The target is a phage tail protein with this sequence: MAGKQILTNCKIVVDGVDFTNHASSVEITASKDEVDTTSFDGAGRERKAGLQDNSFTINFQQDFDANEVDATLFPLWNNATEFTVAVRPVDAAISATNPEYSGTCILLEYTPLAGSVGDLSETEVTFPVQRGTFTRATS

The starting design is an 83-residue minibinder: SKEEIRLLERMIREWRKALKKVKELADAEEEQTVERPNWQGEFITVKFKGERLADLIMIVLKHKIRKGEKVLKKLKKELAENN

The two are predicted to dock like this:
């Protein structure tokens, strides 16, 4: 158990609203975009493009009550607002063993109702991160 | 199932087409649109203007393609094991 993280109580904040108790899963993608083609000019230089592609994917347990999931996400989608998403592995203070990943995001797709009647209502949302804003904090 | 595989393959193809289109139009001065499926396979229209928003749309599309390909591989393996 020491040094391993079990995702049972992640802290999740979207636009300053804490959804820790309304998420069933979270995925943080931190990758770099590479160009497969390497070109050489007369100077003999190799060129690569390495742009960061970061996103947060959260499966929300849908909640239509005031100040909950839908009331927060719909205006963000409808108004194309920029907002912060922040995630910690555990709902506790930021530390070297509980870092916070955050970034400035826009919500581009929102499916408020999905699934079958009688099933738990969830909505999976991917929050793409504005380049240059993805941050890992340990304190 | 085979039907799920065919649907997902079509969705990935459409996401790749949309990715190419958004990349080609990223520096256009006028508002652009791209149509692409959501996770349920329904086509949605996404509007954008400028490289900043185009980049964010491409991040989502790359994510959908990556995840879709992983799911597709799993489905194909499961189908082969059941036959």
């Amino acid at each position: 158990m020491a040094g391993k993280q079990i995702l049972t109580n992640c802290k999740i904040v979207v636009d300053g609203v804490d959804f820790t108790n309304h998420a069933s899963s979270v995925e943080i993608t931190a990758s770099k975009d590479e160009v497969d083609t390497t070109s050489f000019d007369g100077a003999g230089r190799e060129r690569k493009a390495g742009l960061q592609d970061n996103s947060f994917t959260i499966n929300f347990q849908q909640d239509f009550d005031a100040n909950e999931v839908d009331a927060t996400l719909f205006p963000l989608w409808n108004n194309a607002t920029e907002f912060t998403v922040a995630v910690r592995p555990v709902d506790a203070a930021i530390s070297a063993t509980n870092p916070e990943y955050s970034g400035t995001c826009i919500l581009l797709e929102y499916t408020p109702l999905a699934g079958s009647v009688g099933d738990l209502s969830e909505t999976e949302v991917t929050f793409p991160v504005q380049r240059g804003t993805f941050t890992r904090a340990t304190s | 199932s085979k039907e799920e595989i065919r649907l997902l393959e079509r969705m990935i193809r459409e996401w790749r087409k949309a990715l190419k289109k958004v990349k080609e139009l990223a520096d256009a001065e006028e508002e652009q649109t791209v149509e692409r499926p959501n996770w349920q396979g329904e086509f949605i229209t996404v509007k954008f203007k400028g490289e900043r928003l185009a980049d964010l749309i491409m991040i989502v599309l790359k994510h959908k393609i990556r995840k879709g390909e992983k799911v597709l591989k799993k489905l194909k393996k499961e189908l082969a094991e059941n036959n």

The site spans target strands and loops, where nonpolar Ile106, Leu108 and Pro128 lie among acidic residues such as Asp33, Asp53, Glu109 and Glu124. The binder meets it mainly through its second helix, with further contacts from its strands. All structures and outcomes here are computed, and no binding measurement stands behind them. Each candidate is made from, and compared with, the best design so far, called the template.

## Candidate 1: Leu56Gln

The predicted effect of Leu56Gln is unfavorable for binding. In the second helix, Leu56 nestles against target Ile106, Pro128, Val129 and Gln130, whereas the glutamine variant cannot be placed reliably. A polar amide probably suits this largely nonpolar patch poorly, and the template keeps leucine.

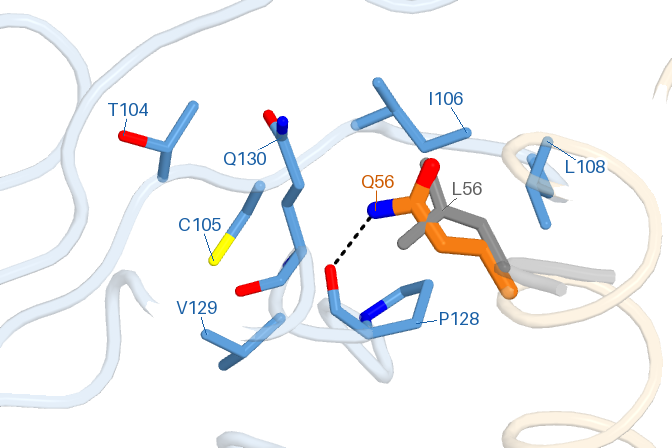
Leu56Gln near target Ile106, Leu108 and Pro128, with the old side chain gray, the new one orange and target residues blue. The close-ups each come from a single predicted structure, whose polar contacts are dashed; the text follows the consensus of the predictions, so the two can differ.

## Candidate 2: Gln40Gly/Arg52Lys

Basically, Gln40Gly/Arg52Lys leaves predicted binding where it is. Glycine gives up a binder loop's light touch on target Thr111 and Ala114. In the second helix, lysine keeps arginine's salt bridge to target Glu82 and its packing against Gln130, but not the hydrogen bond to Gln130. Binder Ile44 and Ile57 also lose their packing against target Glu109 and Leu108, respectively. The contacts do not explain why these losses cost so little. Neither mutation is kept.

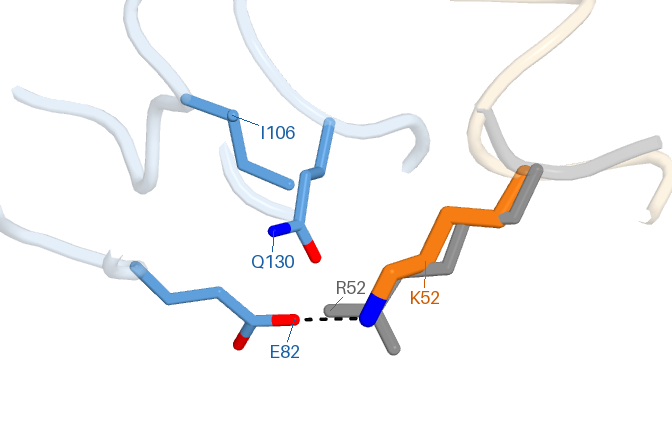
Arg52Lys beside target Glu82, Ile106 and Gln130.

## Candidate 3: Lys62Val

The binder with Lys62Val is predicted to be a far weaker hit than the template. Lys62 reaches from the second helix to form salt bridges with target Asp33 and Asp53; with valine, no dependable binding arrangement emerges. This acidic spot likely needs a long, positive side chain, and valine is also a poor helix former. Lysine stays.

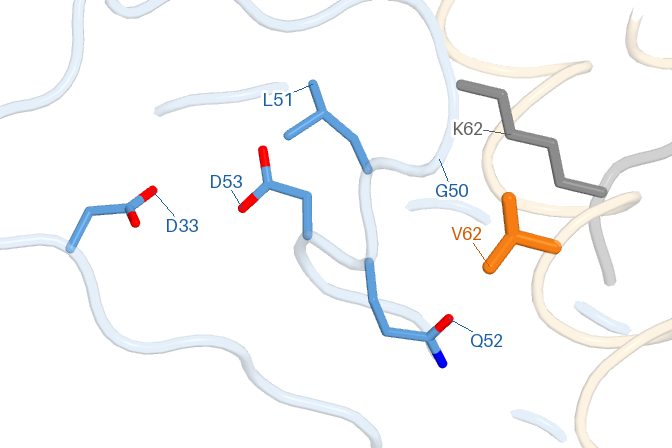
Lys62Val beside target Asp33 and Asp53.

## Candidate 4: Val60Ser/Arg66His

The modelled grip of the Val60Ser/Arg66His variant loosens sharply. In the template's second helix, Val60 rests on target Pro128, while Arg66 only grazes target Thr29. The variant's placement is uncertain. Losing nonpolar packing at position 60 is a plausible cause, but the mutations are not tested separately, and both are dropped.

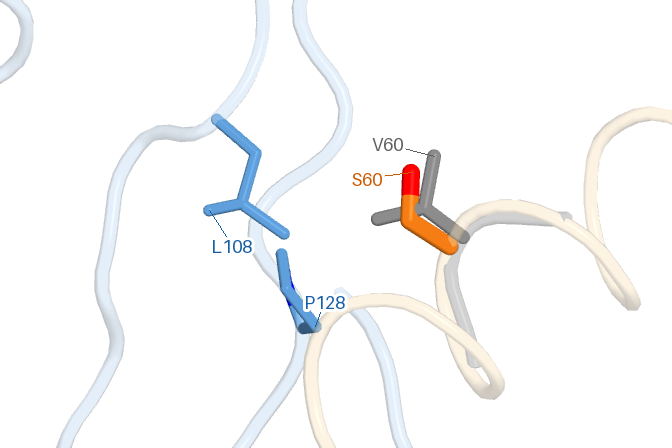
Val60Ser near target Leu108 and Pro128.

## Candidate 5: Arg52Asn

Here's the takeaway for Arg52Asn: predicted binding improves. Arginine forms a salt bridge with target Glu82 and a hydrogen bond with Gln130, whereas the shorter, neutral asparagine merely brushes target Ile106 and Gln130. These contacts do not explain the gain. The candidate becomes the template.

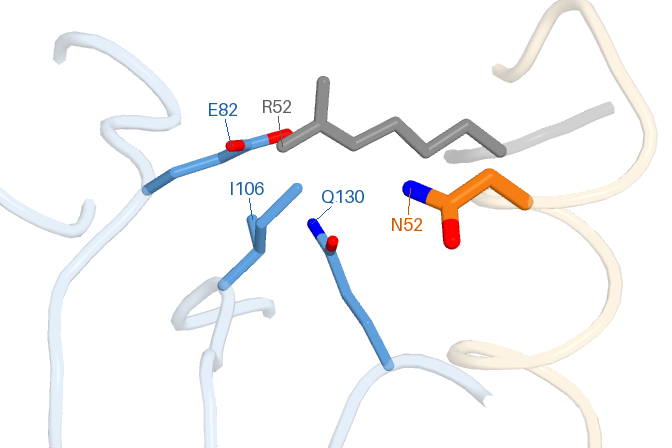
Arg52Asn with target Glu82, Ile106 and Gln130.

## Candidate 6: Asn52Lys

The computed effect of Asn52Lys is roughly neutral for binding. Lysine replaces asparagine's light contacts with a salt bridge to target Glu82 and packing against Gln130. Perhaps the charge pair only repays the cost of shedding water and ordering a flexible side chain. Asn52 stays.

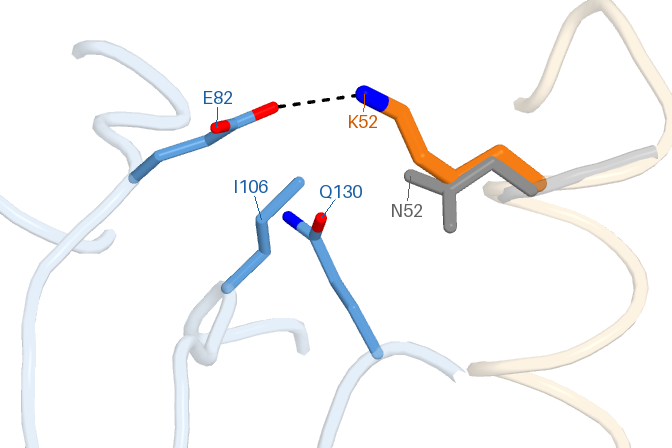
Asn52Lys with target Glu82, Ile106 and Gln130.

## Candidate 7: Ile59Gln

Basically, Ile59Gln pushes predicted binding steeply downward. Ile59, in the second helix, lies against target Asp53 and Pro128, and glutamine leaves the binder without a convincing placement. The proline ring probably prefers a hydrocarbon neighbor to an amide. The template keeps isoleucine.

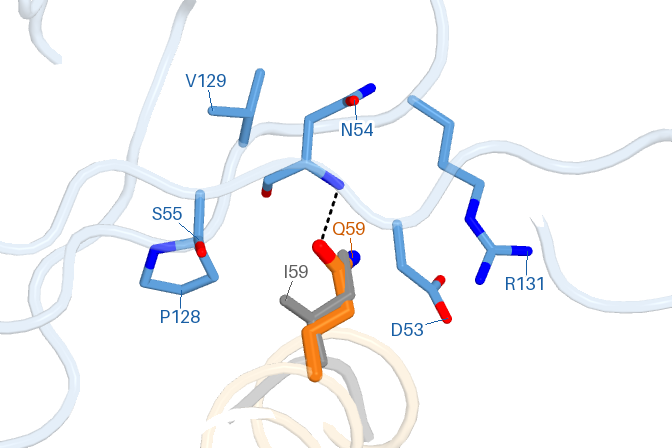
Ile59Gln near target Asp53, Pro128 and Arg131.

## Candidate 8: Lys67His

The binder with Lys67His is expected to be a hit comparable to the template. Lys67, farther along the same helix, forms a salt bridge with target Glu124, while histidine finds no lasting partner. That bridge therefore seems dispensable, though the template is unchanged.

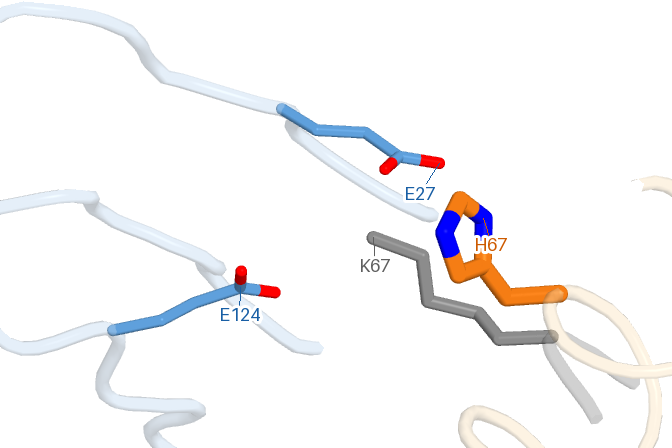
Lys67His near target Glu27 and Glu124.

## Candidate 9: Arg36Met/Val60Ala

The predicted grip of the Arg36Met/Val60Ala variant loosens greatly. In the template, Arg36 on the first strand pairs with the charge of target Glu109, and Val60 covers target Pro128. The variant yields no trustworthy bound structure. The lost charge, the smaller side chain at position 60, or both could be responsible. Neither mutation is carried forward.

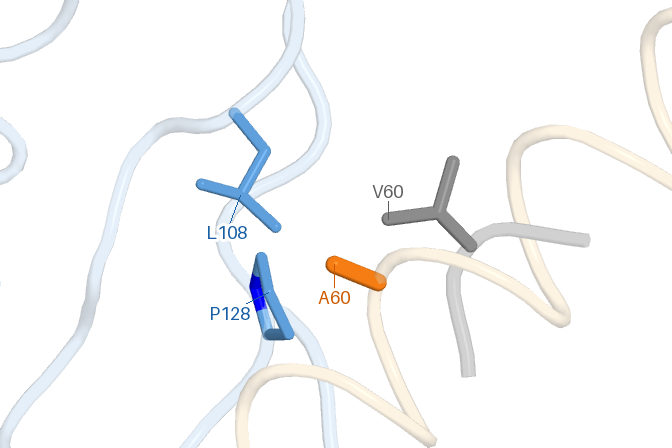
Val60Ala near target Leu108 and Pro128.

## Candidate 10: Arg36Leu

The takeaway for Arg36Leu is that modelled binding deteriorates. Leucine loses the salt bridge to target Glu109 and makes no stable contact in its place. The bridge between binder Asp55 and target Arg131 disappears too. A nonpolar side chain is probably a poor partner for the glutamate, and the mutation is dropped.

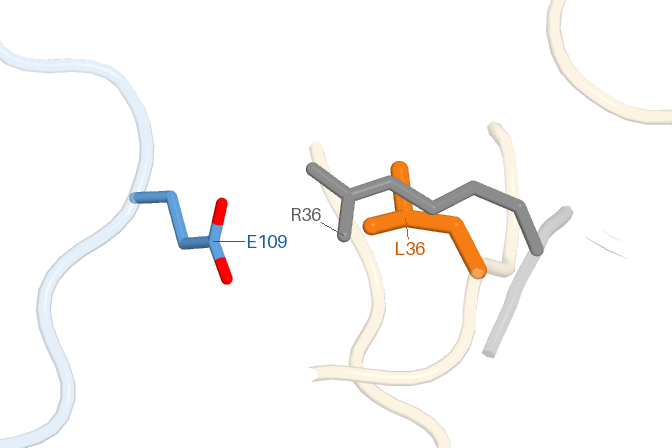
Arg36Leu beside target Glu109.

## Candidate 11: Glu29Asp

The predicted effect of Glu29Asp is about neutral for binding. This binder loop position has no persistent target contact with either acid, so shortening it presumably matters little to the interface. Glu29 stays.

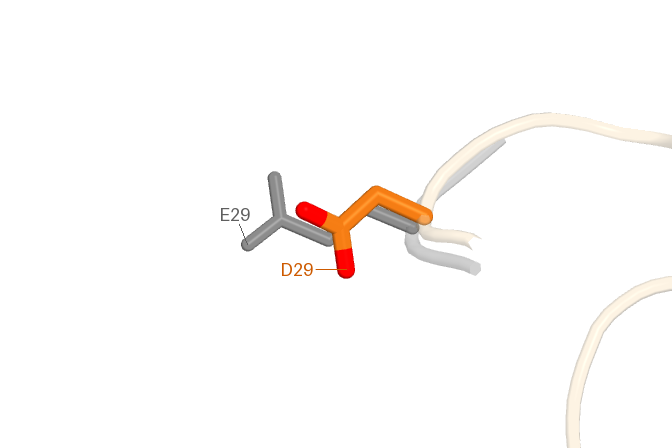
Glu29Asp, with no target residue close enough to be drawn.

## Candidate 12: Leu56Ile/His63Gln

Leu56Ile/His63Gln pushes computed binding far downward. In the template's second helix, Leu56 fits against target Ile106, Pro128, Val129 and Gln130, and His63 leans on target Thr126. The variant cannot be positioned with confidence. Isoleucine branches closer to the backbone than leucine and may fit poorly, but losing the histidine ring could also matter. Both mutations are discarded.

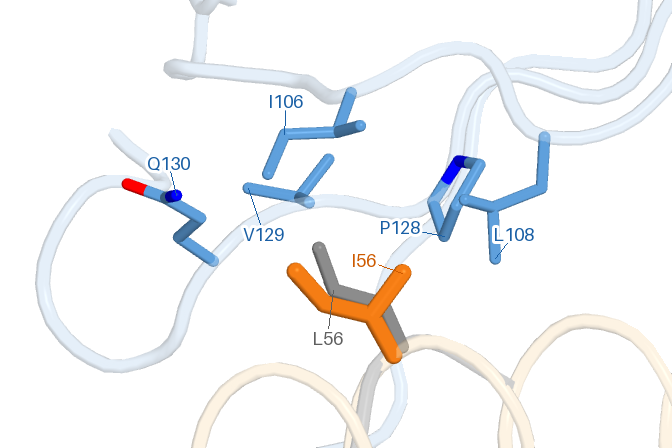
Leu56Ile near target Ile106, Pro128, Val129 and Gln130.

## Candidate 13: Arg36Gln/Lys70Arg

The binder with Arg36Gln/Lys70Arg is predicted to be a stronger hit than the template. Gln36 trades the salt bridge with target Glu109 for a faint contact. On the second helix, Arg70 just reaches target Glu27, where lysine has no steady partner. Unlike leucine, glutamine keeps position 36 polar, and arginine may suit the acid near position 70, but neither mutation can be credited alone. Both enter the template.

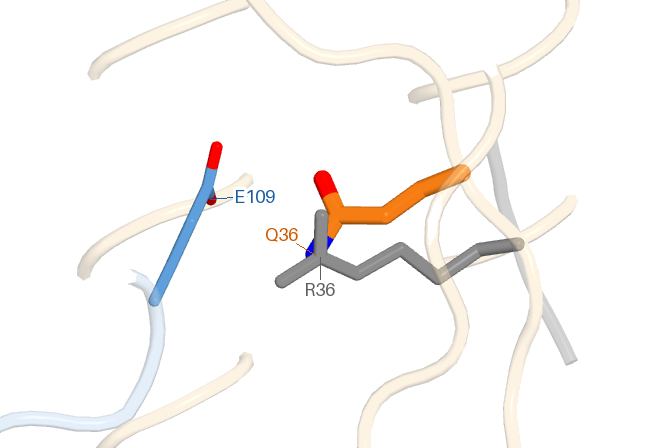
Arg36Gln beside target Glu109.

## Candidate 14: Gln40Phe

The modelled grip of the Gln40Phe variant neither tightens nor loosens appreciably. The loop glutamine skims target Thr111 and Ala114, while phenylalanine settles against Ala114. Together with the earlier glycine variant, this suggests that position 40 contributes little. Gln40 stays.

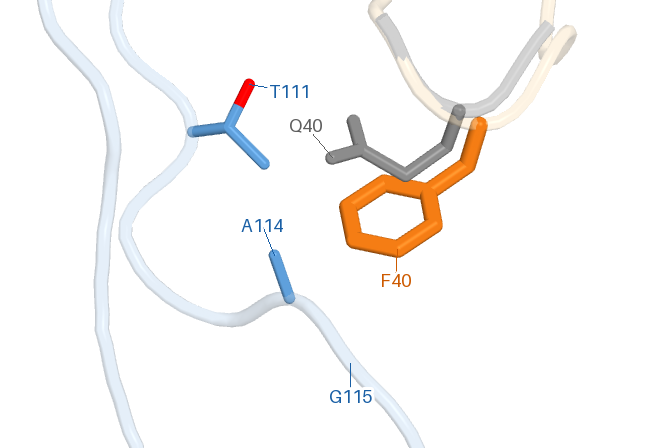
Gln40Phe near target Thr111, Ala114 and Gly115.

## Candidate 15: Val46Ile

Here's the takeaway for Val46Ile: computed binding improves. On the binder's second strand, both valine and isoleucine only graze target Leu108, but elsewhere binder Gln36 gains a hydrogen bond to target Glu109. The extra bulk may act indirectly, by adjusting how the strands sit. Ile46 joins the template.

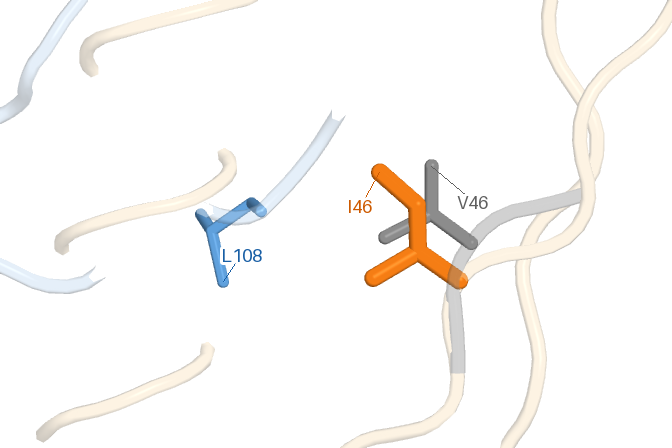
Val46Ile beside target Leu108.

## Candidate 16: Leu56Val

The predicted effect of Leu56Val is strongly unfavorable for binding. Valine preserves leucine's packing against target Pro128 and Gln130 but no longer reaches Ile106. Being nonpolar is apparently not enough here, as length and shape also seem to count. Leu56 stays.

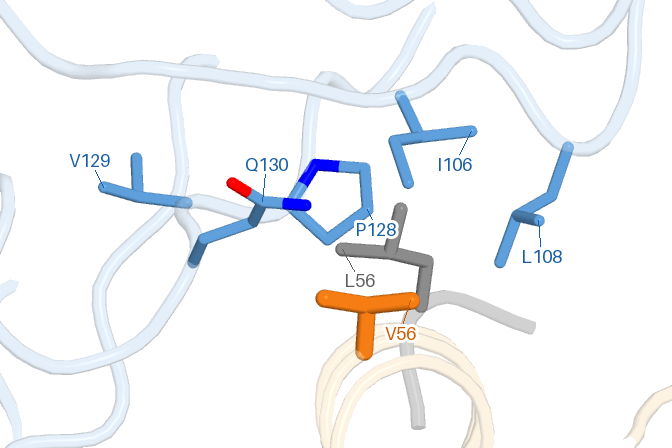
Leu56Val near target Ile106, Pro128 and Gln130.

## The resulting design

The best design overall is candidate 15: SKEEIRLLERMIREWRKALKKVKELADAEEEQTVEQPNWQGEFITIKFKGENLADLIMIVLKHKIRKGERVLKKLKKELAENN

It carries Arg36Gln/Val46Ile/Arg52Asn/Lys70Arg and is predicted to bind far better than the starting design. Its interface is modelled with confidence and includes a salt bridge from binder Arg70 to target Glu27.

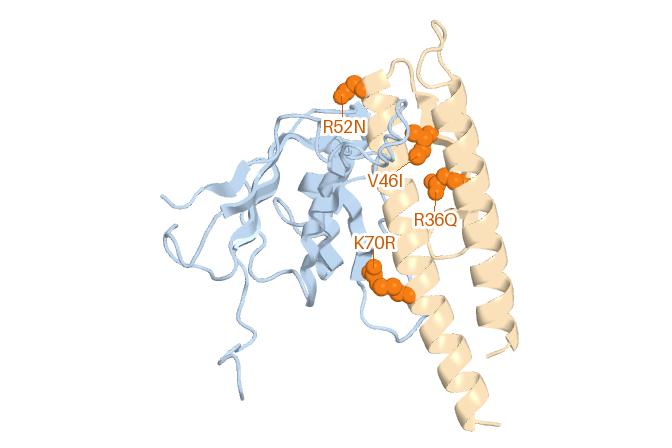
The whole final complex, with the target pale blue, the binder pale orange and the side chains that differ from the start as orange spheres.

## What this target wants

The predictions favor a helix that lays nonpolar side chains over target Ile106 and Pro128. The clearest cases are binder Leu56 and Ile59, with Val60 implicated only through paired mutations. Beside that core, they favor a long, positive side chain at position 62, where lysine faces target Asp33 and Asp53. Binder His63, against target Thr57 and Thr126, is prudent to keep, though it is never changed alone.

Around the edge, the predictions favor binder Ile46, asparagine over arginine at 52, and polar Gln36 together with Arg70, facing target Glu109 and Glu27. Binder positions 29, 40 and 67 tolerate the changes tried, and a salt bridge alone does not guarantee a gain. The changes to avoid, by these predictions, are polar or shorter side chains in the nonpolar core, loss of the lysine at 62, and a nonpolar residue at 36.